# Antibody Fv variants against a bacterial DUF4404 family protein

The binder covered a mostly helical surface of a bacterial DUF4404 family protein, where acidic and basic side chains surrounded a patch of alanine, glycine and leucine. Every structure and every effect on binding described here was computed, not measured.

Target sequence: MSDDQLRQSLNELRSELERLKVEEALVRERLDALISGVETRLEKPEDTAHLQSLVQDLRQSISQFEVSHPRATGILNQIMVTLGNMGI

Starting Fv: VH: QVQLVQSGAEVKKPGASVKVSCKASGYTFALYFMHWVRQAPGQGLEWIGYIYPDHNWIYYNQKFKNRVTMTRDTSTSTAYMELSRLRSEDTAVYYCARATSDYRTSVKYLDIWGQGTTLTVSS VL: DIQMTQSPSSLSASVGDRVTITCKASQSVYKFGANRLNWYQQKPGKAPKLLIYAASTLQSGVPSRFSGSGSGTDFTLTISPVQAEDFATYYCQQLSSGSSTFGAGTKLELK

Structure prediction before any mutation:
Amino acid sequence: MSDDQLRQSLNELRSELERLKVEEALVRERLDALISGVETRLEKPEDTAHLQSLVQDLRQSISQFEVSHPRATGILNQIMVTLGNMGI
Amino acid sequence: QVQLVQSGAEVKKPGASVKVSCKASGYTFALYFMHWVRQAPGQGLEWIGYIYPDHNWIYYNQKFKNRVTMTRDTSTSTAYMELSRLRSEDTAVYYCARATSDYRTSVKYLDIWGQGTTLTVSS
Amino acid sequence: DIQMTQSPSSLSASVGDRVTITCKASQSVYKFGANRLNWYQQKPGKAPKLLIYAASTLQSGVPSRFSGSGSGTDFTLTISPVQAEDFATYYCQQLSSGSSTFGAGTKLELK
Repeated sequence: MSDDQLRQSLNELRSELERLKVEEALVRERLDALISGVETRLEKPEDTAHLQSLVQDLRQSISQFEVSHPRATGILNQIMVTLGNMGI
Repeated sequence: QVQLVQSGAEVKKPGASVKVSCKASGYTFALYFMHWVRQAPGQGLEWIGYIYPDHNWIYYNQKFKNRVTMTRDTSTSTAYMELSRLRSEDTAVYYCARATSDYRTSVKYLDIWGQGTTLTVSS
Repeated sequence: DIQMTQSPSSLSASVGDRVTITCKASQSVYKFGANRLNWYQQKPGKAPKLLIYAASTLQSGVPSRFSGSGSGTDFTLTISPVQAEDFATYYCQQLSSGSSTFGAGTKLELK
């Protein structure tokens, strides 16, 4: 189901965090915060305000990093699609 | 040097409000969750909530949800916690604490704490 | 909400002793592949200091005489051997994405 797809995307994103270079701390912290946002969505699915904020933050991060980190933003796009399929 | 410096002690009467500040330095303020924790005299630690400054994600302990407001000013790297309708049992030391995570597991933990702000609520 | 029950509330020990402090969660804190359980030390008049995160991972700079174990609902902090600077209050914390709860604390006192 869509929850399982989000969990899989989180695992992929954690793997991408491990591949980041040491000097890429800002990218790492940004992606880690997005992971926390998705985990919160999974734990509290009724929180509509959080979900709307999460979607905005995903879009901004995709735009910010799509050239420099295409694998990570590809995973963020998967998350966006999955959230859309869940009725955003 | 990573540091959280909080505003000074406050004395308030019941029914008033207090706003505590927490100024961060030595790291990128906007990208780390900030937690607020309090401790009444002789008592344990009580979690109040958190804010993620970059996106204004906020979560309150339900005990405080109708009386606490967390805000931030990213231009000054400062987090704020306001507690309203104060009672004598709100007398405590209030801490801000930065959260970081183990990026392999996303486990969060509070690695840097402010010095605390003492609030006394008395008539 | 997840309640965190710490025991004992206080204990006395001598330098060189082995002490154990337990923390029990009302629900599992094993989420997203890890135990979301941290341990802190606090001395009077000071802010808490992180000792252990993710149940068993020692924070940088914390002596190896501190160790953590457990999973799910039952967790233990062990200090062996106790040193003079270890007399303090110890707190467990569950910290999930949407909430956090501390245990009531365990005061370790010099016998």

HC and LC mark the binder's heavy and light chains, each numbered sequentially. Every round was compared with the reference, meaning the best design up to that point.

## Round 1: HC S101T

HC S101T was predicted to be harmless but no improvement, so the starting design remained the reference. In CDR-H3, serine hydrogen-bonded to target D32. Threonine kept that bond and added packing against the same residue, to no evident benefit.

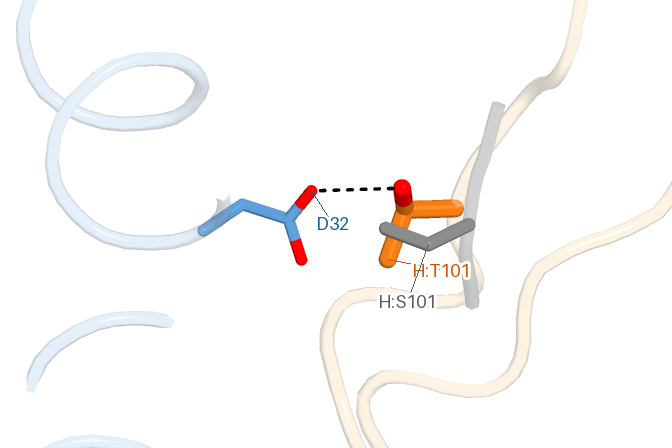
HC S101T beside target D32, with the old side chain gray, the new one orange and the target residue blue. The close-ups each come from a single predicted structure, whose polar contacts are dashed; a bond that most other predictions lack is treated as absent in the text.

## Round 2: LC S97A

LC S97A was predicted to strengthen binding greatly and was carried forward. The CDR-L3 serine had hydrogen-bonded to target E39 and, through the backbone, to T40 and E43, whereas alanine simply rested against T40 and E43. A methyl group is cheaper to bury than a hydroxyl, but the contacts did not explain so large a gain.

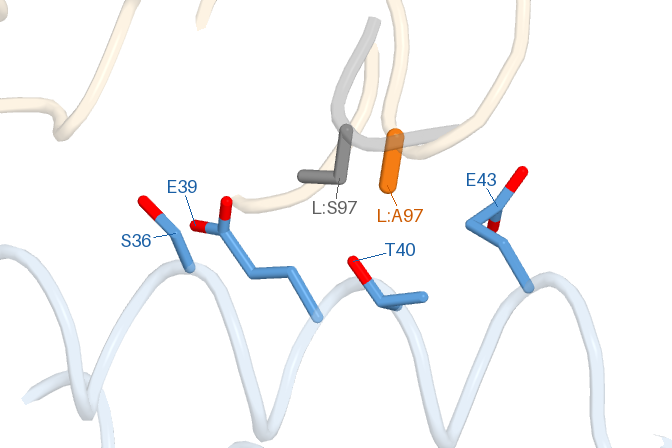
LC S97A with target S36, E39, T40 and E43.

## Round 3: HC Y59D

HC Y59D was predicted to weaken binding sharply. The CDR-H2 tyrosine had lain against target T40 and K44 and hydrogen-bonded to D47. Aspartate formed a salt bridge with target K44 but brought its negative charge close to D47. That repulsion and the missing ring probably outweighed the new ion pair.

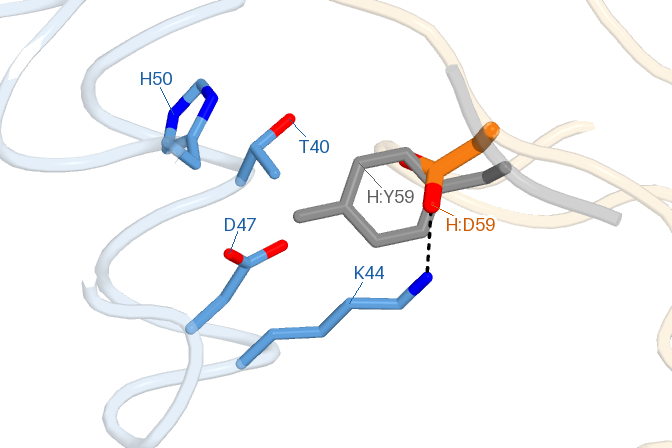
HC Y59D with target T40, K44, D47 and H50.

## Round 4: HC H55R/S106Y

HC H55R/S106Y was predicted to destabilize the complex severely. In the reference, HC H55 in CDR-H2 hydrogen-bonded to target D57, and HC S106 in CDR-H3 to target R14 and E39. The variant could not be placed reliably on the target. Both replacements were bulkier, so crowding was plausible, but neither could be singled out.

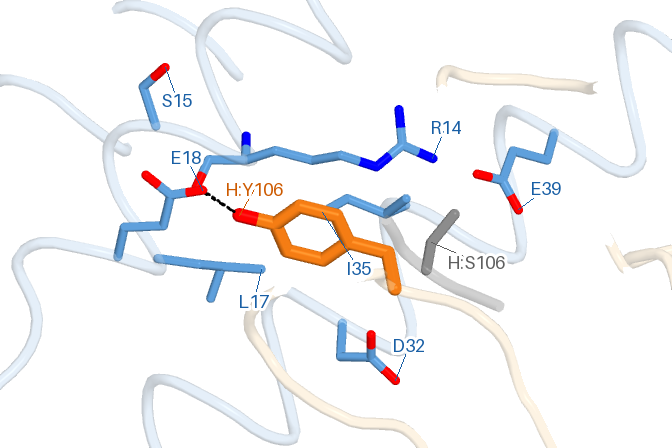
HC S106Y amid target residues including R14, E18, I35 and E39.

## Round 5: LC F32Y

With LC F32Y, the Fv was predicted to bind far more weakly. The CDR-L1 phenylalanine had nestled among target R7, L10, E39, L42 and E43. No dependable bound structure emerged for tyrosine, whose hydroxyl may have lacked room or a partner among the leucines and the carbon stems of the charged residues.

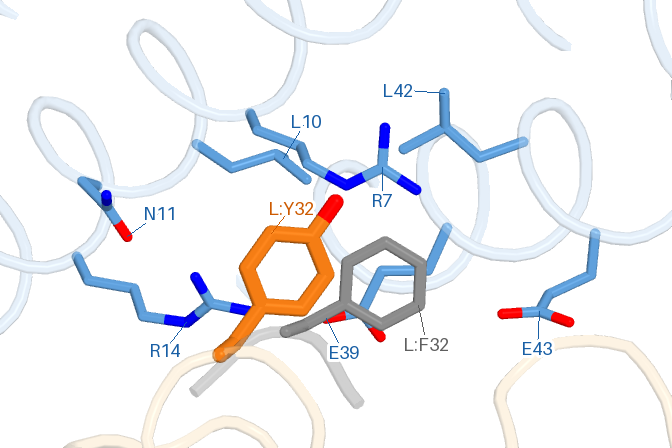
LC F32Y with target R7, L10, N11, R14, E39, L42 and E43.

## Round 6: HC W57S

HC W57S was predicted to be very harmful. The CDR-H2 tryptophan had covered target G37, H50 and L54 and hydrogen-bonded to S53, while serine made no lasting contact. A glycine leaves room on a helix surface for a broad ring, and serine was probably too small to fill it.

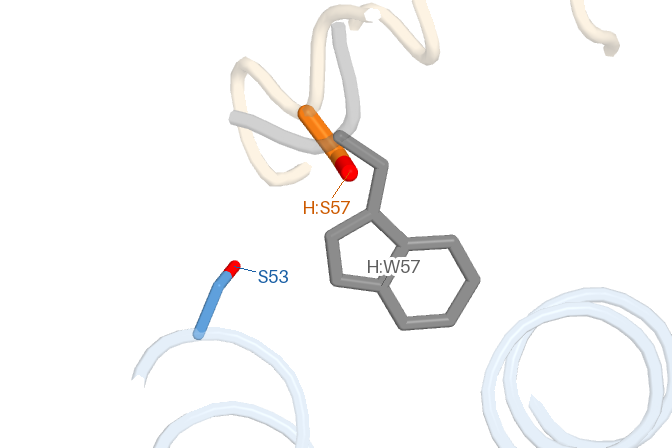
HC W57S near target S53, with the old binder laid onto the new pose.

## Round 7: HC Y50K/S101G

HC Y50K/S101G was predicted to weaken binding greatly. HC Y50 in CDR-H2 had only grazed target T40, and HC S101 had hydrogen-bonded to target D32. The variant's placement was uncertain. The added charge, the lost ring or a looser CDR-H3 without its serine hydroxyl could each have contributed.

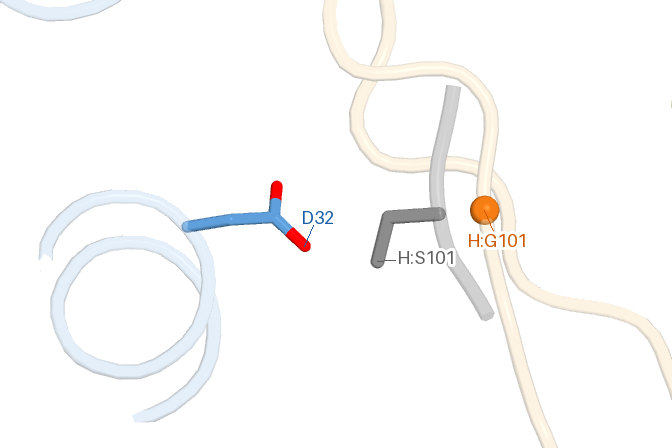
HC S101G beside target D32.

## Round 8: LC R36W

LC R36W was predicted to destabilize the complex substantially. The CDR-L1 arginine had sat near the like charge of target R14, but it also formed a salt bridge with target E39. Tryptophan yielded no trustworthy pose, suggesting that the bridge mattered more than the repulsion, or that the rigid ring did not fit.

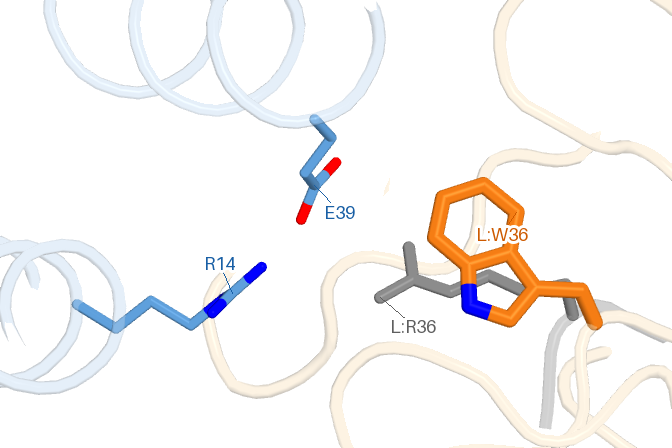
LC R36W with target R14 and E39.

## Round 9: HC Y50N

The HC Y50N variant was predicted to bind much more weakly. Tyrosine had merely brushed target T40, and asparagine held no steady contact, a difference too small to explain the result. The ring may have supported neighbouring binder residues, which would also fit round 7.

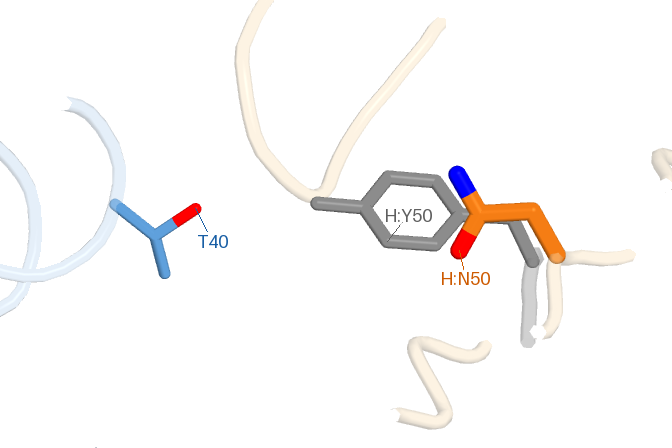
HC Y50N beside target T40.

## Round 10: HC Y52M/H55F

HC Y52M/H55F was predicted to stabilize the complex, and both CDR-H2 mutations joined LC S97A in the reference. HC M52 kept little of the tyrosine's contact with target A33. HC F55 gave up the histidine's hydrogen bond to target D57 but spread across R30, A33, L34 and D57, while nearby HC W57 gained contacts with target L34 and D57. Better burial of this nonpolar patch was a likely cause, although neither mutation was tested alone.

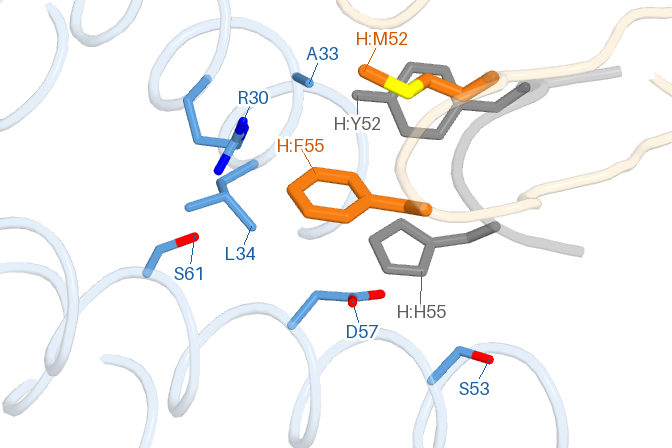
HC Y52M/H55F with target R30, A33, L34, S53, D57 and S61.

## Round 11: LC A97S

The reversion LC A97S was predicted to leave binding about the same, and alanine stayed in the reference. Serine kept the packing against target E39 and T40 and regained its hydrogen bond to E39, while HC S106 lost its own bond to that glutamate. This trade may have cancelled out. Set beside round 2, the result suggested that alanine's advantage depended on the rest of the interface.

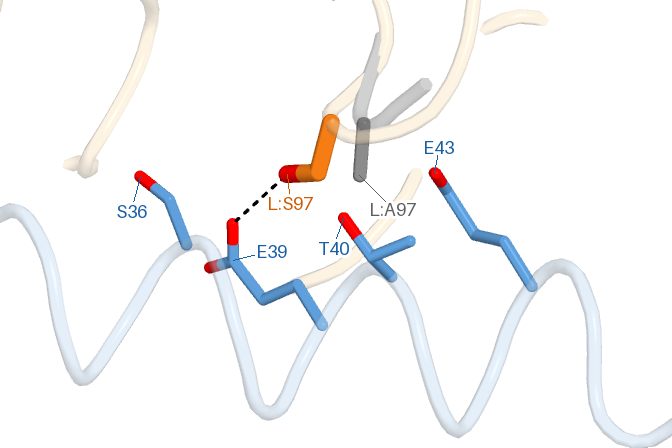
LC A97S with target S36, E39, T40 and E43.

## Round 12: HC F55N/R104E

HC F55N/R104E was predicted to be highly harmful, and no convincing complex was obtained. Asparagine removed the ring that had covered target A33 and L34. In CDR-H3, glutamate reversed the charge of a residue that had leaned on target E18. Lost packing, repulsion or both could have been responsible.

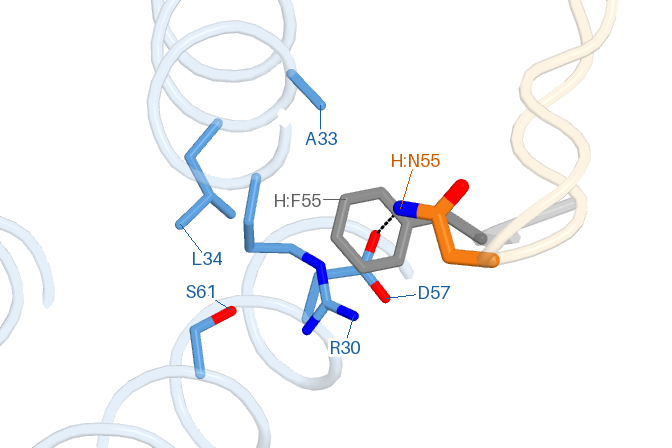
HC F55N with target R30, A33, L34, D57 and S61.

## Round 13: HC F55M

HC F55M was predicted to weaken binding markedly. Phenylalanine had reached target R30, A33, L34 and D57, but methionine touched only R30, and HC Y59 lost its packing against target T40 and K44. Hydrophobicity alone seemed insufficient here, with a flat ring covering the patch better than a flexible chain.

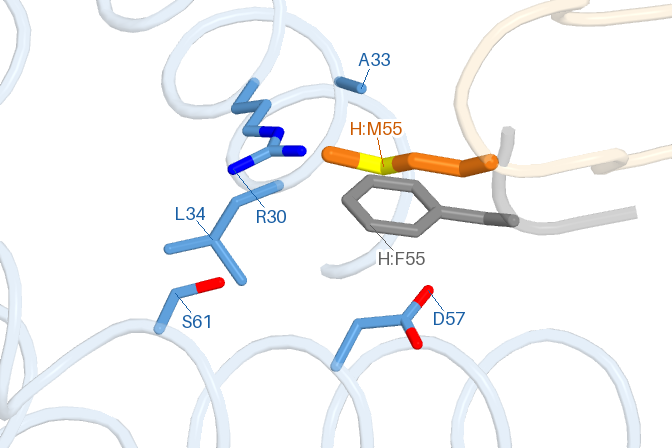
HC F55M with target R30, A33, L34, D57 and S61.

## Round 14: HC K108I

With HC K108I, the Fv was predicted to bind far more weakly. The CDR-H3 lysine had made a salt bridge with target D32 and a hydrogen bond to S36. The variant had no well-defined bound position, plausibly because a short, nonpolar side chain could supply neither interaction.

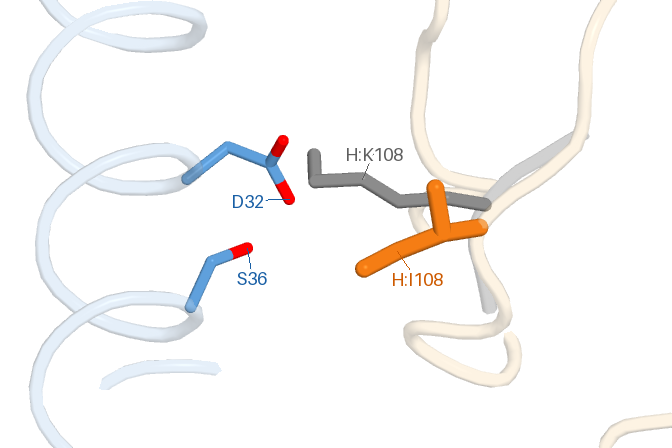
HC K108I with target D32 and S36, the variant laid onto the earlier design's pose.

## Round 15: HC S106T

HC S106T was predicted to destabilize the complex strongly. Threonine preserved the hydrogen bonds to target R14 and E39 and added packing against R14 and I35, so the contacts did not account for the loss. Its branched side chain may have strained a closely fitted loop.

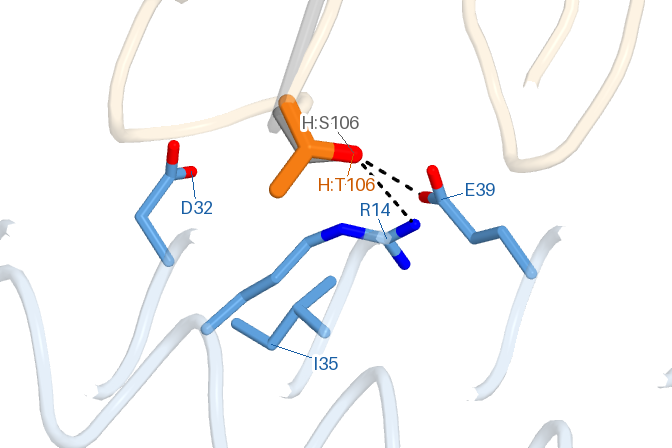
HC S106T with target R14, D32, I35 and E39.

## Round 16: HC F33I/S106T

HC F33I/S106T was predicted to be very harmful. In CDR-H1, isoleucine lost the phenylalanine's contacts with target A33 and S36, while HC T106 behaved as before. HC Y59 also let go of target K44 and D47. Because HC S106T alone had carried a large predicted penalty, the cost of HC F33I remained unknown.

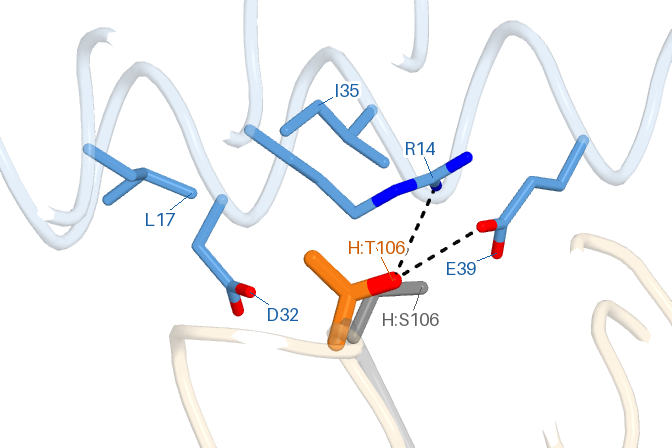
HC S106T with target R14, L17, D32, I35 and E39.

## Round 17: HC F55R/Y103N

HC F55R/Y103N was predicted to weaken binding severely. Arginine stayed against target D57 and hydrogen-bonded to Q60 but left R30, A33 and L34, and HC W57 lost its hold on target L34 and D57. In CDR-H3, asparagine still touched target L17, as tyrosine had. The contacts pointed toward CDR-H2, without separating the two mutations.

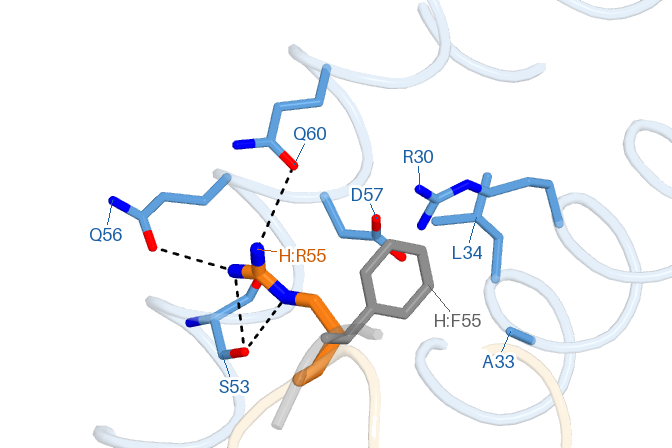
HC F55R amid target residues including R30, A33, L34, D57 and Q60.

## Round 18: LC G98S

The LC G98S variant was predicted to bind more tightly and became the reference. The CDR-L3 glycine had only skimmed target T40 and K44. Serine packed against target K44 and made side-chain and backbone hydrogen bonds with E43. LC S96 also gained a bond to that glutamate, and this network apparently outweighed the lost salt bridge between LC K31 and target E43.

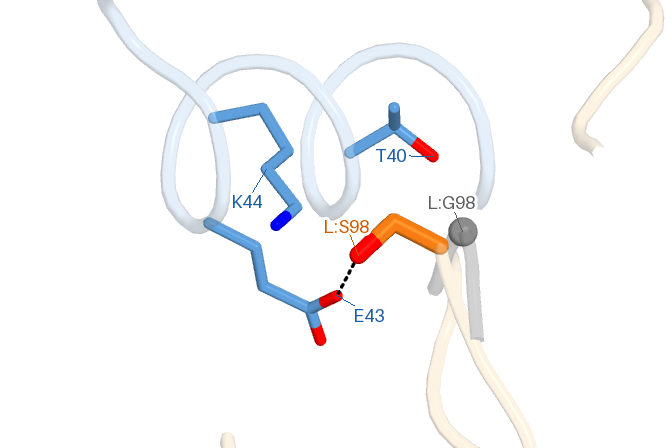
LC G98S with target T40, E43 and K44.

## HC Y52M/H55F with LC S97A/G98S

The best design overall carried these four mutations and was predicted to bind far more tightly than the start, with a confidently modelled interface.

Final Fv: VH: QVQLVQSGAEVKKPGASVKVSCKASGYTFALYFMHWVRQAPGQGLEWIGYIMPDFNWIYYNQKFKNRVTMTRDTSTSTAYMELSRLRSEDTAVYYCARATSDYRTSVKYLDIWGQGTTLTVSS VL: DIQMTQSPSSLSASVGDRVTITCKASQSVYKFGANRLNWYQQKPGKAPKLLIYAASTLQSGVPSRFSGSGSGTDFTLTISPVQAEDFATYYCQQLSASSSTFGAGTKLELK

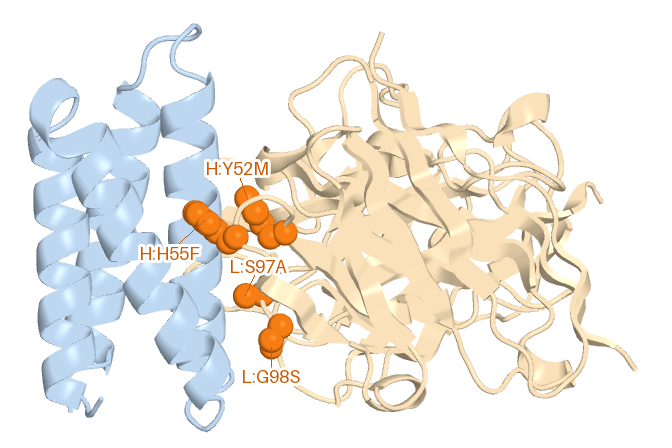
The final complex, with the target pale blue, the binder pale orange and the side chains that differ from the start as orange spheres.

## What the predictions favored

On the target's nonpolar patches, the predictions favored aromatic rings: HC F55 and HC W57 over target A33, L34, G37 and L54, and LC F32, without an added hydroxyl, beside target L42. Tyrosine was preferred at HC 59, where it combined packing with a bond to target D47, and at HC 50 despite little direct contact.

The acidic residues were best met by positive charges or small hydroxyl side chains. HC K108 paired with target D32, and LC R36 with target E39. HC 101 accepted serine or threonine, whereas HC 106 favored serine. In CDR-L3, alanine at LC 97 matched or beat serine depending on the background, and serine at LC 98 engaged target E43.

The predictions argued against swapping these rings for small or flexible side chains, placing an acid near target D47, replacing HC K108 or LC R36 with hydrophobic residues, and adding even a methyl group at HC 106.